# Antibody variants against the RasGAP PH domain

The target is the PH domain of bovine Ras GTPase-activating protein 1: NIVKKGYLLKKGKGKRWKNLYFILEGSDAQLIYFESEKRATKPKGLIDLSVCSVYVVHDSLFGRPNCFQIVVQHFSEEHYIFYFAGETPEQAEDWMKGLQAFCN

The starting antibody Fv, with heavy (HC) and light (LC) chains each numbered sequentially, is the first reference: VH: QVQLVQSGAEVKKPGASVKVSCKASGYTPFFSDIHWVRQAPGQGLEWMGRIRAASGRTKYAPRLQDRVTMTRDTSTSTVYMELSSLRSEDTAVYYCARSFWLFDNYDRSLYYWGQGTTVTVSS VL: DVVMTQSPLSLPVTLGQPASISCKSSQSVLFLGFYDDLNWFQQRPGQSPRRLIYKVSDRASGVPDRFSGSGSGTDFTLKISRVEAEDVGVYYCMQSEQAPFTFGQGTRLEIK

A model of the two together, with the target as the first chain:
């Protein structure tokens, strides 16, 4: 069950931001992402939101507005952090609200 | 080398329950789903359900959802499948199988399989 | 449930000759609109199943290149370019697009 889909900027290595296609899948509380929305694109990755938290990120961290993070809570002491940016404050807020509904 | 090691063979009477274990050796499988697939004698494969190791979230085949329960123990890297109200047609080899998802590699297929556990249900 | 239908169910093959197994799904297995989530497994006598092919055509690690998969829509094929003695066993297709995951009936490959 697709709750939300669309492009969102995701931070890559160094200072690079990638425009990736995200699908918020509600029945498994997961965020699946692809290089683009084109057919035959294989999934690039998955984030299990039920073991995650979502937080606003201050503009100064990366020198750009509308940033937020997903922190993956690993039951061994490893933590994974993903950073995202919206093109507008509204887009970022809409994504954060959607994601938070499935976080623990 | 990844291995899935299952508990030993079981003989049960109709109406009883069986609980089969599947232990991952060599690492903690945080980014894995563990699936259960059974095979009755001389028959094909039937998917029973899966459990997501990280969250414990499950999905069960509708035919079995009233009788199957899957749980996990993260401290021992072990997954359990319990099938209740056993019938003679539940006689089968029960396999666990692993699919995994990593942040840069998502694979829904069943690429590592346990050795199988024979469950015999007879009166 | 998505029904997976294999043909043939029995496939006697001469060593060194090609083999082809068909798998047809009762409906689309296109995952989230992006790729066909179609898999092939081999089960040698007395052994657990072993993954051969996933996502229609991707070979699993350690699988010889004489195995190939193809297809789209609802029609899929596993091919063995030159059958070897160790290829004896039962071959299953499986869709993993939606729960419950479902397998074909199996194709028994034998050397004649």

All structures and binding effects here are computed predictions, not measurements.

## HC Phe31→Tyr and HC Phe103→Met

Problem: What happens to binding with HC Phe31→Tyr and HC Phe103→Met?

Solution: Predicted binding is roughly unchanged, so the reference stays. In CDR-H1, either ring rests against target Tyr80. In CDR-H3, methionine loses target Val72 but keeps Tyr80, Phe82 and the backbone hydrogen bond to Tyr33, apparently replacing much of the ring's hydrophobic packing.

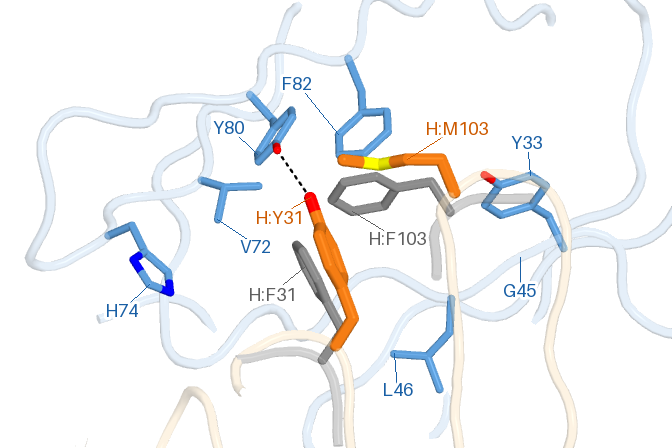
HC Phe31→Tyr and Phe103→Met, with old side chains gray, new ones orange, and target residues including Tyr33, Val72, Tyr80 and Phe82 blue. These views use one predicted model apiece and draw its polar contacts as dashes; only those that persist from model to model count as bonds in the text.

## HC Tyr106→Glu

Problem: Should I expect HC Tyr106→Glu to boost binding?

Solution: No, expect a decline. This CDR-H3 tyrosine covers target Ile32, Pro43 and Leu46, whereas glutamate makes no lasting contact. A charged group probably suits this nonpolar patch poorly.

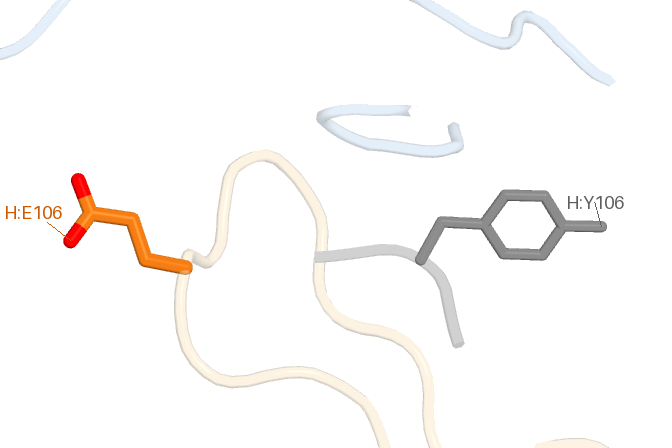
HC Tyr106→Glu, with the old binder overlaid on the new pose.

## HC Phe31→Trp and HC Arg52→His

Problem: True or false: HC Phe31→Trp with HC Arg52→His would outperform the reference.

Solution: False, it is predicted to underperform. Originally, HC Phe31 touches target Tyr80 and HC Arg52, in CDR-H2, hydrogen-bonds to target Gln30. The variant cannot be placed reliably, so its contacts and the cause remain uncertain.

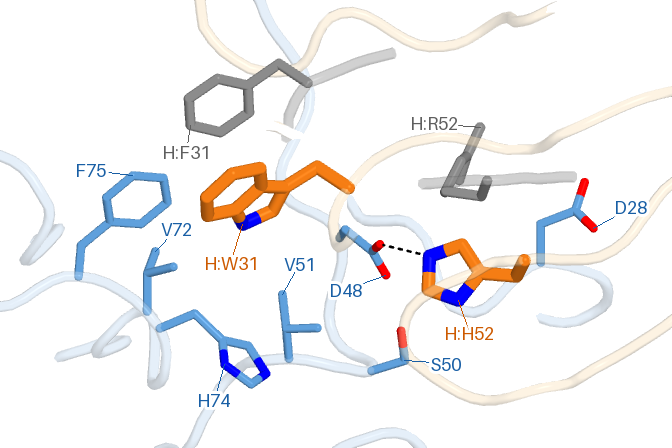
HC Phe31→Trp and Arg52→His with target Asp28, Asp48, His74 and Phe75.

## HC Asn105→Tyr and LC Phe31→Tyr

Problem: Does the antibody bind better with HC Asn105→Tyr and LC Phe31→Tyr?

Solution: Yes, predicted binding is better, and this becomes the reference. HC Asn105 in CDR-H3 only grazes target Lys44; with tyrosine, their backbones hydrogen-bond. In CDR-L1, either ring meets target Ile32. The new bond may outweigh some packing lost elsewhere, but neither mutation is tested alone.

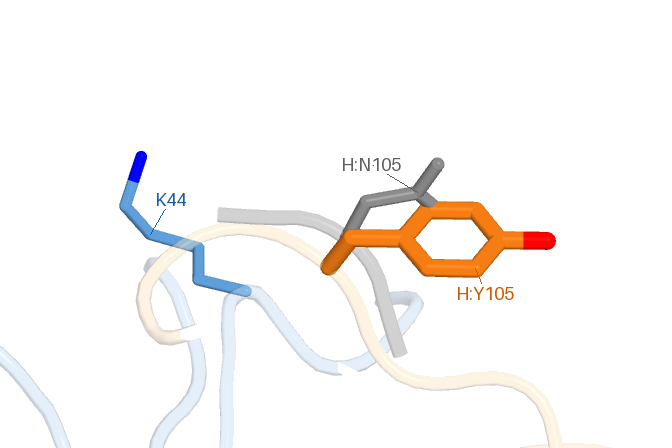
HC Asn105→Tyr beside target Lys44.

## HC Trp101→Tyr and HC Tyr106→Pro

Problem: With HC Trp101→Tyr and HC Tyr106→Pro, does the antibody hold on as well as before?

Solution: No, its modelled hold is weaker. HC Tyr101 keeps target Leu46 and adds Asp48, but HC Pro106 loses target Ile32. The backbone bond to target Lys44 also disappears, although hydrogen bonds form elsewhere. Proline may distort CDR-H3, but either mutation could be responsible.

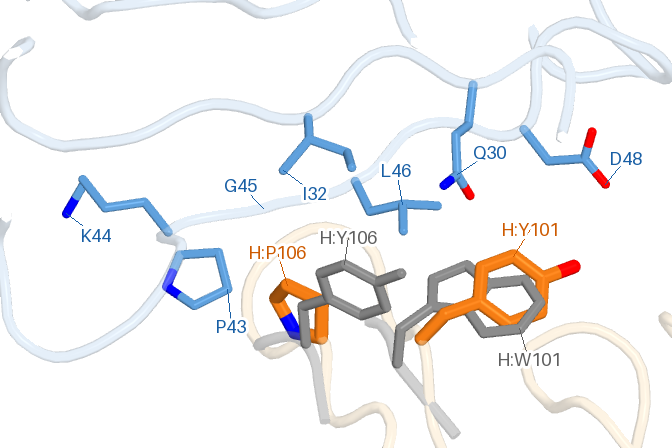
HC Trp101→Tyr and Tyr106→Pro with target Ile32, Pro43, Leu46 and Asp48.

## HC Ser55→Tyr

Problem: How does HC Ser55→Tyr alter recognition of the target?

Solution: Predicted recognition worsens. The CDR-H2 serine skims target Asp48, Ser50 and Val51, while tyrosine presses against Asp48 and Val51. Salt bridges to target Asp48 appear, but HC Phe31 loses target His74 and Tyr80, suggesting that the added bulk shifts the fit.

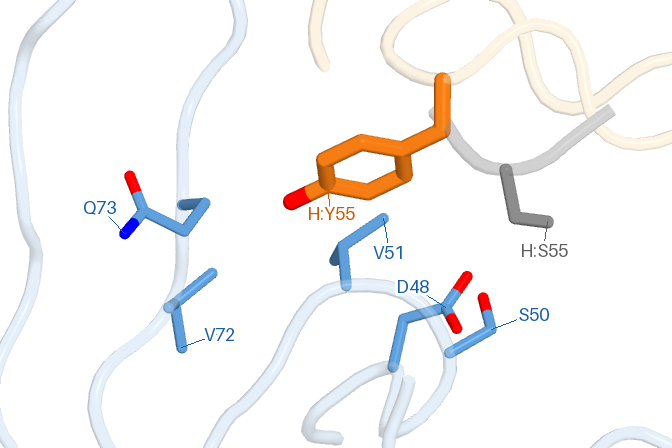
HC Ser55→Tyr near target Asp48, Ser50 and Val51.

## HC Lys59→Tyr

Problem: What happens if we go with HC Lys59→Tyr?

Solution: Computed binding hardly changes, and the reference stays. The CDR-H2 lysine hydrogen-bonds to target Ser27 and forms a salt bridge with Asp28; tyrosine has no stable partner. The bridge may be dispensable because HC Arg50 also pairs with that aspartate.

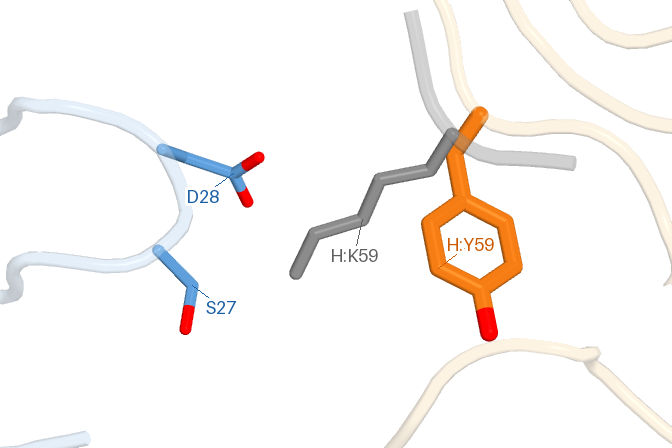
HC Lys59→Tyr with target Ser27 and Asp28.

## LC Tyr31→Leu

Problem: Should I expect a boost from LC Tyr31→Leu?

Solution: No, weaker binding is expected. Tyrosine lies against target Ile32, and leucine loses that contact. Despite gains elsewhere, this CDR-L1 position seems to need a ring's reach and flat face.

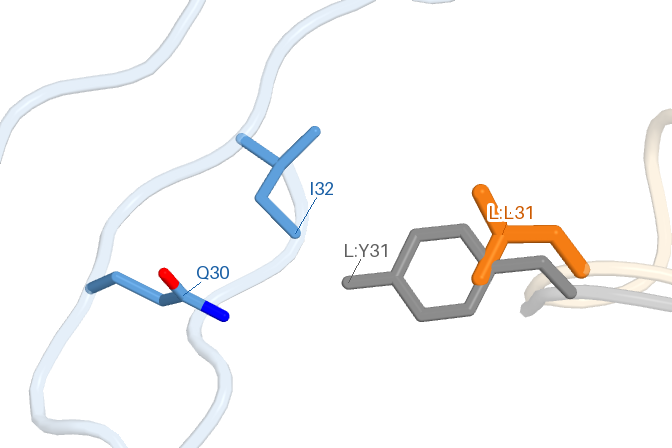
LC Tyr31→Leu with target Gln30 and Ile32.

## HC Pro29→Phe

Problem: True or false: the HC Pro29→Phe variant would outperform the reference.

Solution: True, it is predicted to do so and becomes the reference. Proline has no consistent contact, whereas phenylalanine reaches from CDR-H1 to target Phe75. HC Arg52 gains a salt bridge to target Asp48, and HC Leu102 a backbone bond to target Leu46. Together these plausibly outweigh losses such as HC Phe31's packing.

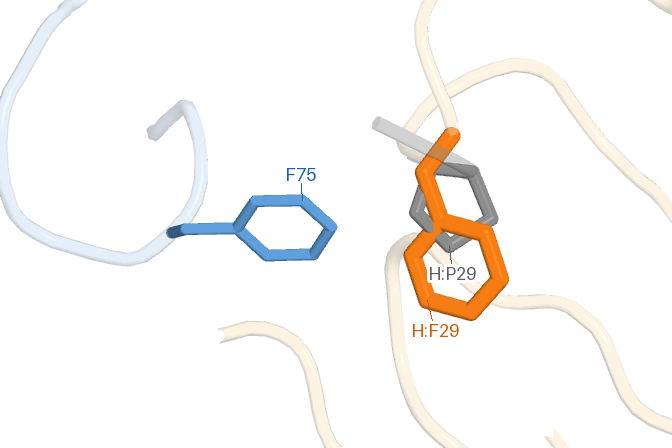
HC Pro29→Phe beside target Phe75.

## HC Tyr105→Phe

Problem: Does the antibody bind better with HC Tyr105→Phe?

Solution: No, the prediction is about the same, so tyrosine stays. Both residues make the backbone bond to target Lys44, suggesting that the hydroxyl adds little.

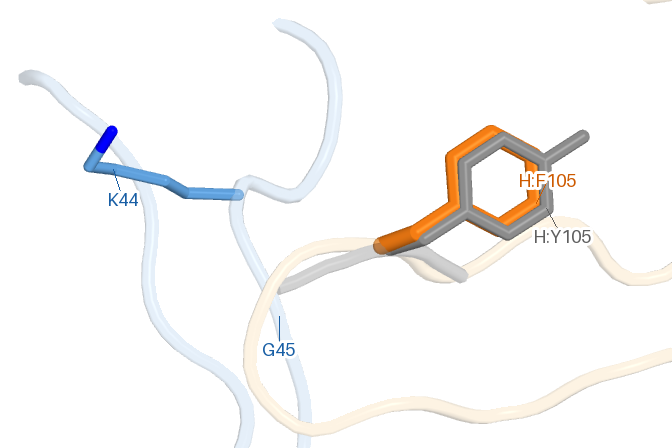
HC Tyr105→Phe with target Lys44 and Gly45.

## HC Leu102→Thr

Problem: Does the HC Leu102→Thr variant still hold onto the target as well?

Solution: Yes, and its predicted hold is far better, making it the reference. Both CDR-H3 residues bond backbone to backbone with target Leu46, and neighbouring HC Phe103 now also touches target Ile47. Small, β-branched threonine may favor an extended backbone along this target strand, though the contacts alone do not explain so large a gain.

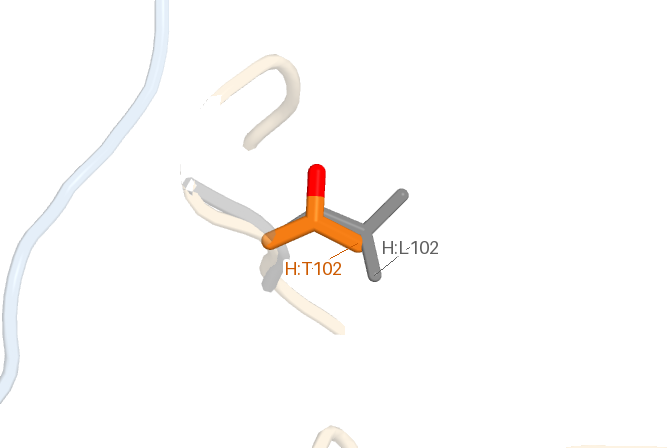
A close-up of HC Leu102→Thr.

## HC Phe30→Met and LC Leu32→Lys

Problem: How do HC Phe30→Met and LC Leu32→Lys alter recognition?

Solution: Modelled recognition worsens. In CDR-H1, methionine keeps target Phe75 but gives up Gln73 and His74. HC Phe29 and Thr74 also lose target Phe75, though other residues move onto it. In CDR-L1, lysine retains target Ile2 and Ile23 but brings charge to a hydrophobic surface. Either change could be costly.

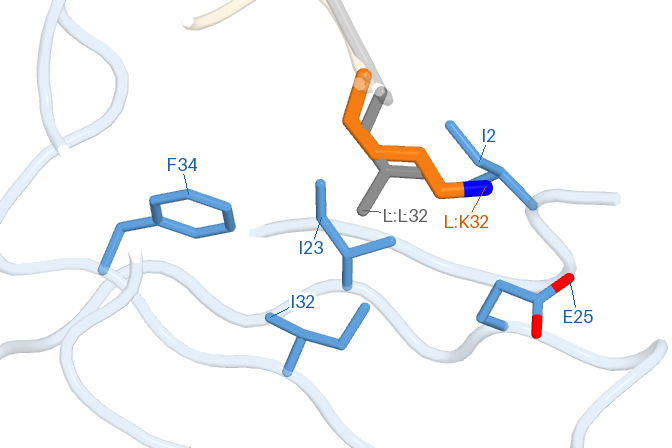
LC Leu32→Lys near target Ile2, Ile23 and Glu25.

## HC Lys59→Thr and LC Tyr31→Trp

Problem: What happens to binding with HC Lys59→Thr and LC Tyr31→Trp?

Solution: Little change is predicted, and neither is kept. Threonine gives up lysine's bonds to target Ser27 and Asp28, while tryptophan keeps target Ile32 and extends to target Phe34 and Pro43. The effects may cancel, or both may be small.

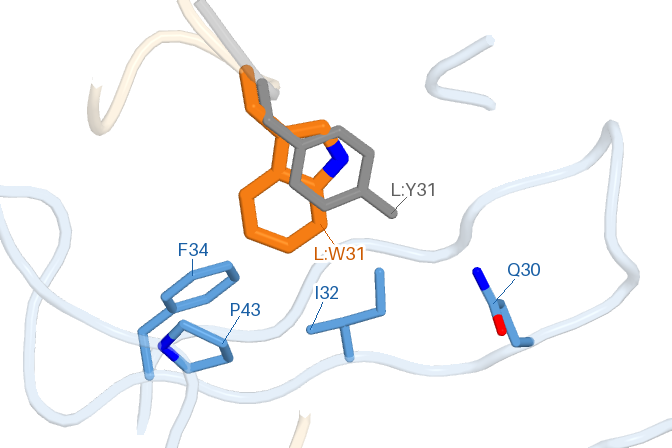
LC Tyr31→Trp with target Ile32, Phe34 and Pro43.

## HC Phe30→Met and HC Phe103→Tyr

Problem: Should I expect HC Phe30→Met with HC Phe103→Tyr to boost binding?

Solution: No, expect a decline. Methionine again loses target Gln73 and His74, and packing around Phe75 thins. HC Tyr103 keeps the old contacts except target Ile47. Both variants containing HC Met30 fare worse, which casts suspicion on it without isolating it.

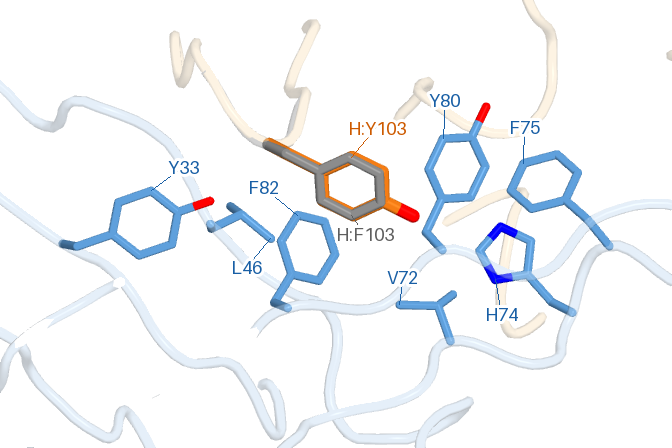
HC Phe103→Tyr among target Tyr33, Val72, Tyr80 and Phe82.

## HC Tyr105→Leu

Problem: True or false: HC Tyr105→Leu would outperform the reference.

Solution: False, it underperforms in the prediction. The backbone bond to target Lys44 survives, so the contacts offer no explanation. Since phenylalanine is tolerated, an aromatic ring may help shape the loop.

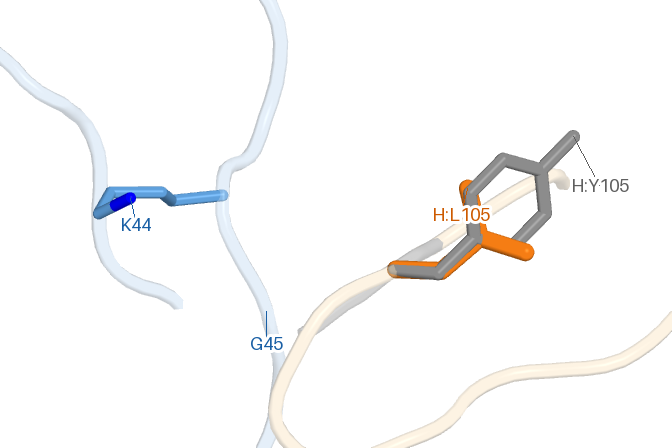
HC Tyr105→Leu with target Lys44 and Gly45.

## HC Thr102→Ser and HC Asp104→Phe

Problem: Does the antibody bind better with HC Thr102→Ser and HC Asp104→Phe?

Solution: No, computed binding is about the same, and the reference stays. Serine, also small and polar, preserves the backbone bond to target Leu46. At HC position 104 in CDR-H3, both residues merely brush target Lys44 and Gly45.

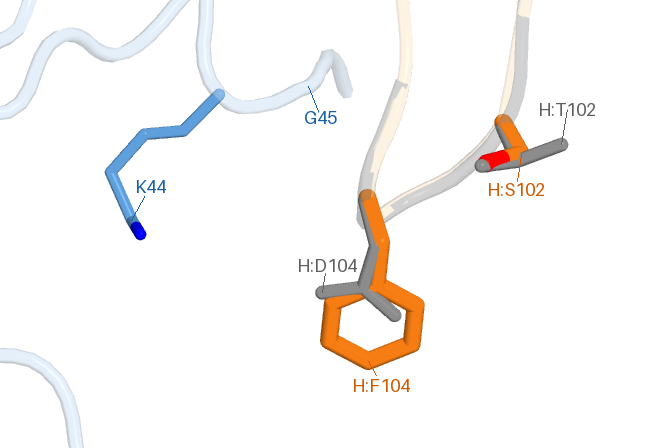
HC Thr102→Ser and Asp104→Phe with target Lys44 and Gly45.

## What this target wants from a binder

The best design carries HC Pro29→Phe, HC Leu102→Thr, HC Asn105→Tyr and LC Phe31→Tyr, and is predicted to bind far better than the start: VH: QVQLVQSGAEVKKPGASVKVSCKASGYTFFFSDIHWVRQAPGQGLEWMGRIRAASGRTKYAPRLQDRVTMTRDTSTSTVYMELSSLRSEDTAVYYCARSFWTFDYYDRSLYYWGQGTTVTVSS VL: DVVMTQSPLSLPVTLGQPASISCKSSQSVLYLGFYDDLNWFQQRPGQSPRRLIYKVSDRASGVPDRFSGSGSGTDFTLKISRVEAEDVGVYYCMQSEQAPFTFGQGTRLEIK

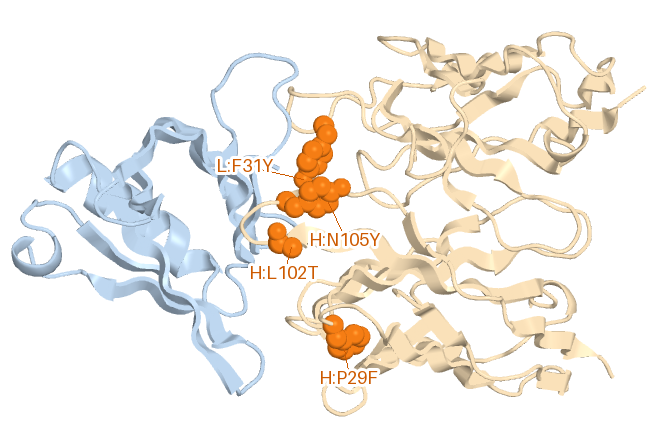
The final complex, with the target pale blue, the binder pale orange and mutated side chains as orange spheres.

The predictions favor a CDR-H3 whose backbone bonds to target Lys44 and Leu46, with a small polar residue at HC 102 and an aromatic one at HC 105. Around these, HC Trp101, Phe103 and Tyr106 supply hydrophobic packing.

Rings are also favored at HC 29 and probably HC 30, against target Phe75, and at LC 31, against target Ile32. LC Phe34 makes broad contacts, and HC Arg50 and Arg52 pair with target Asp28 and Asp48, though no variant isolates their contributions. HC Lys59 appears replaceable.

The predictions argue against glutamate at HC 106, bulky tyrosine at HC 55, and leucine at HC 105 or LC 31. HC Met30, HC Pro106 and LC Lys32 are also suspect, but appear only alongside other mutations.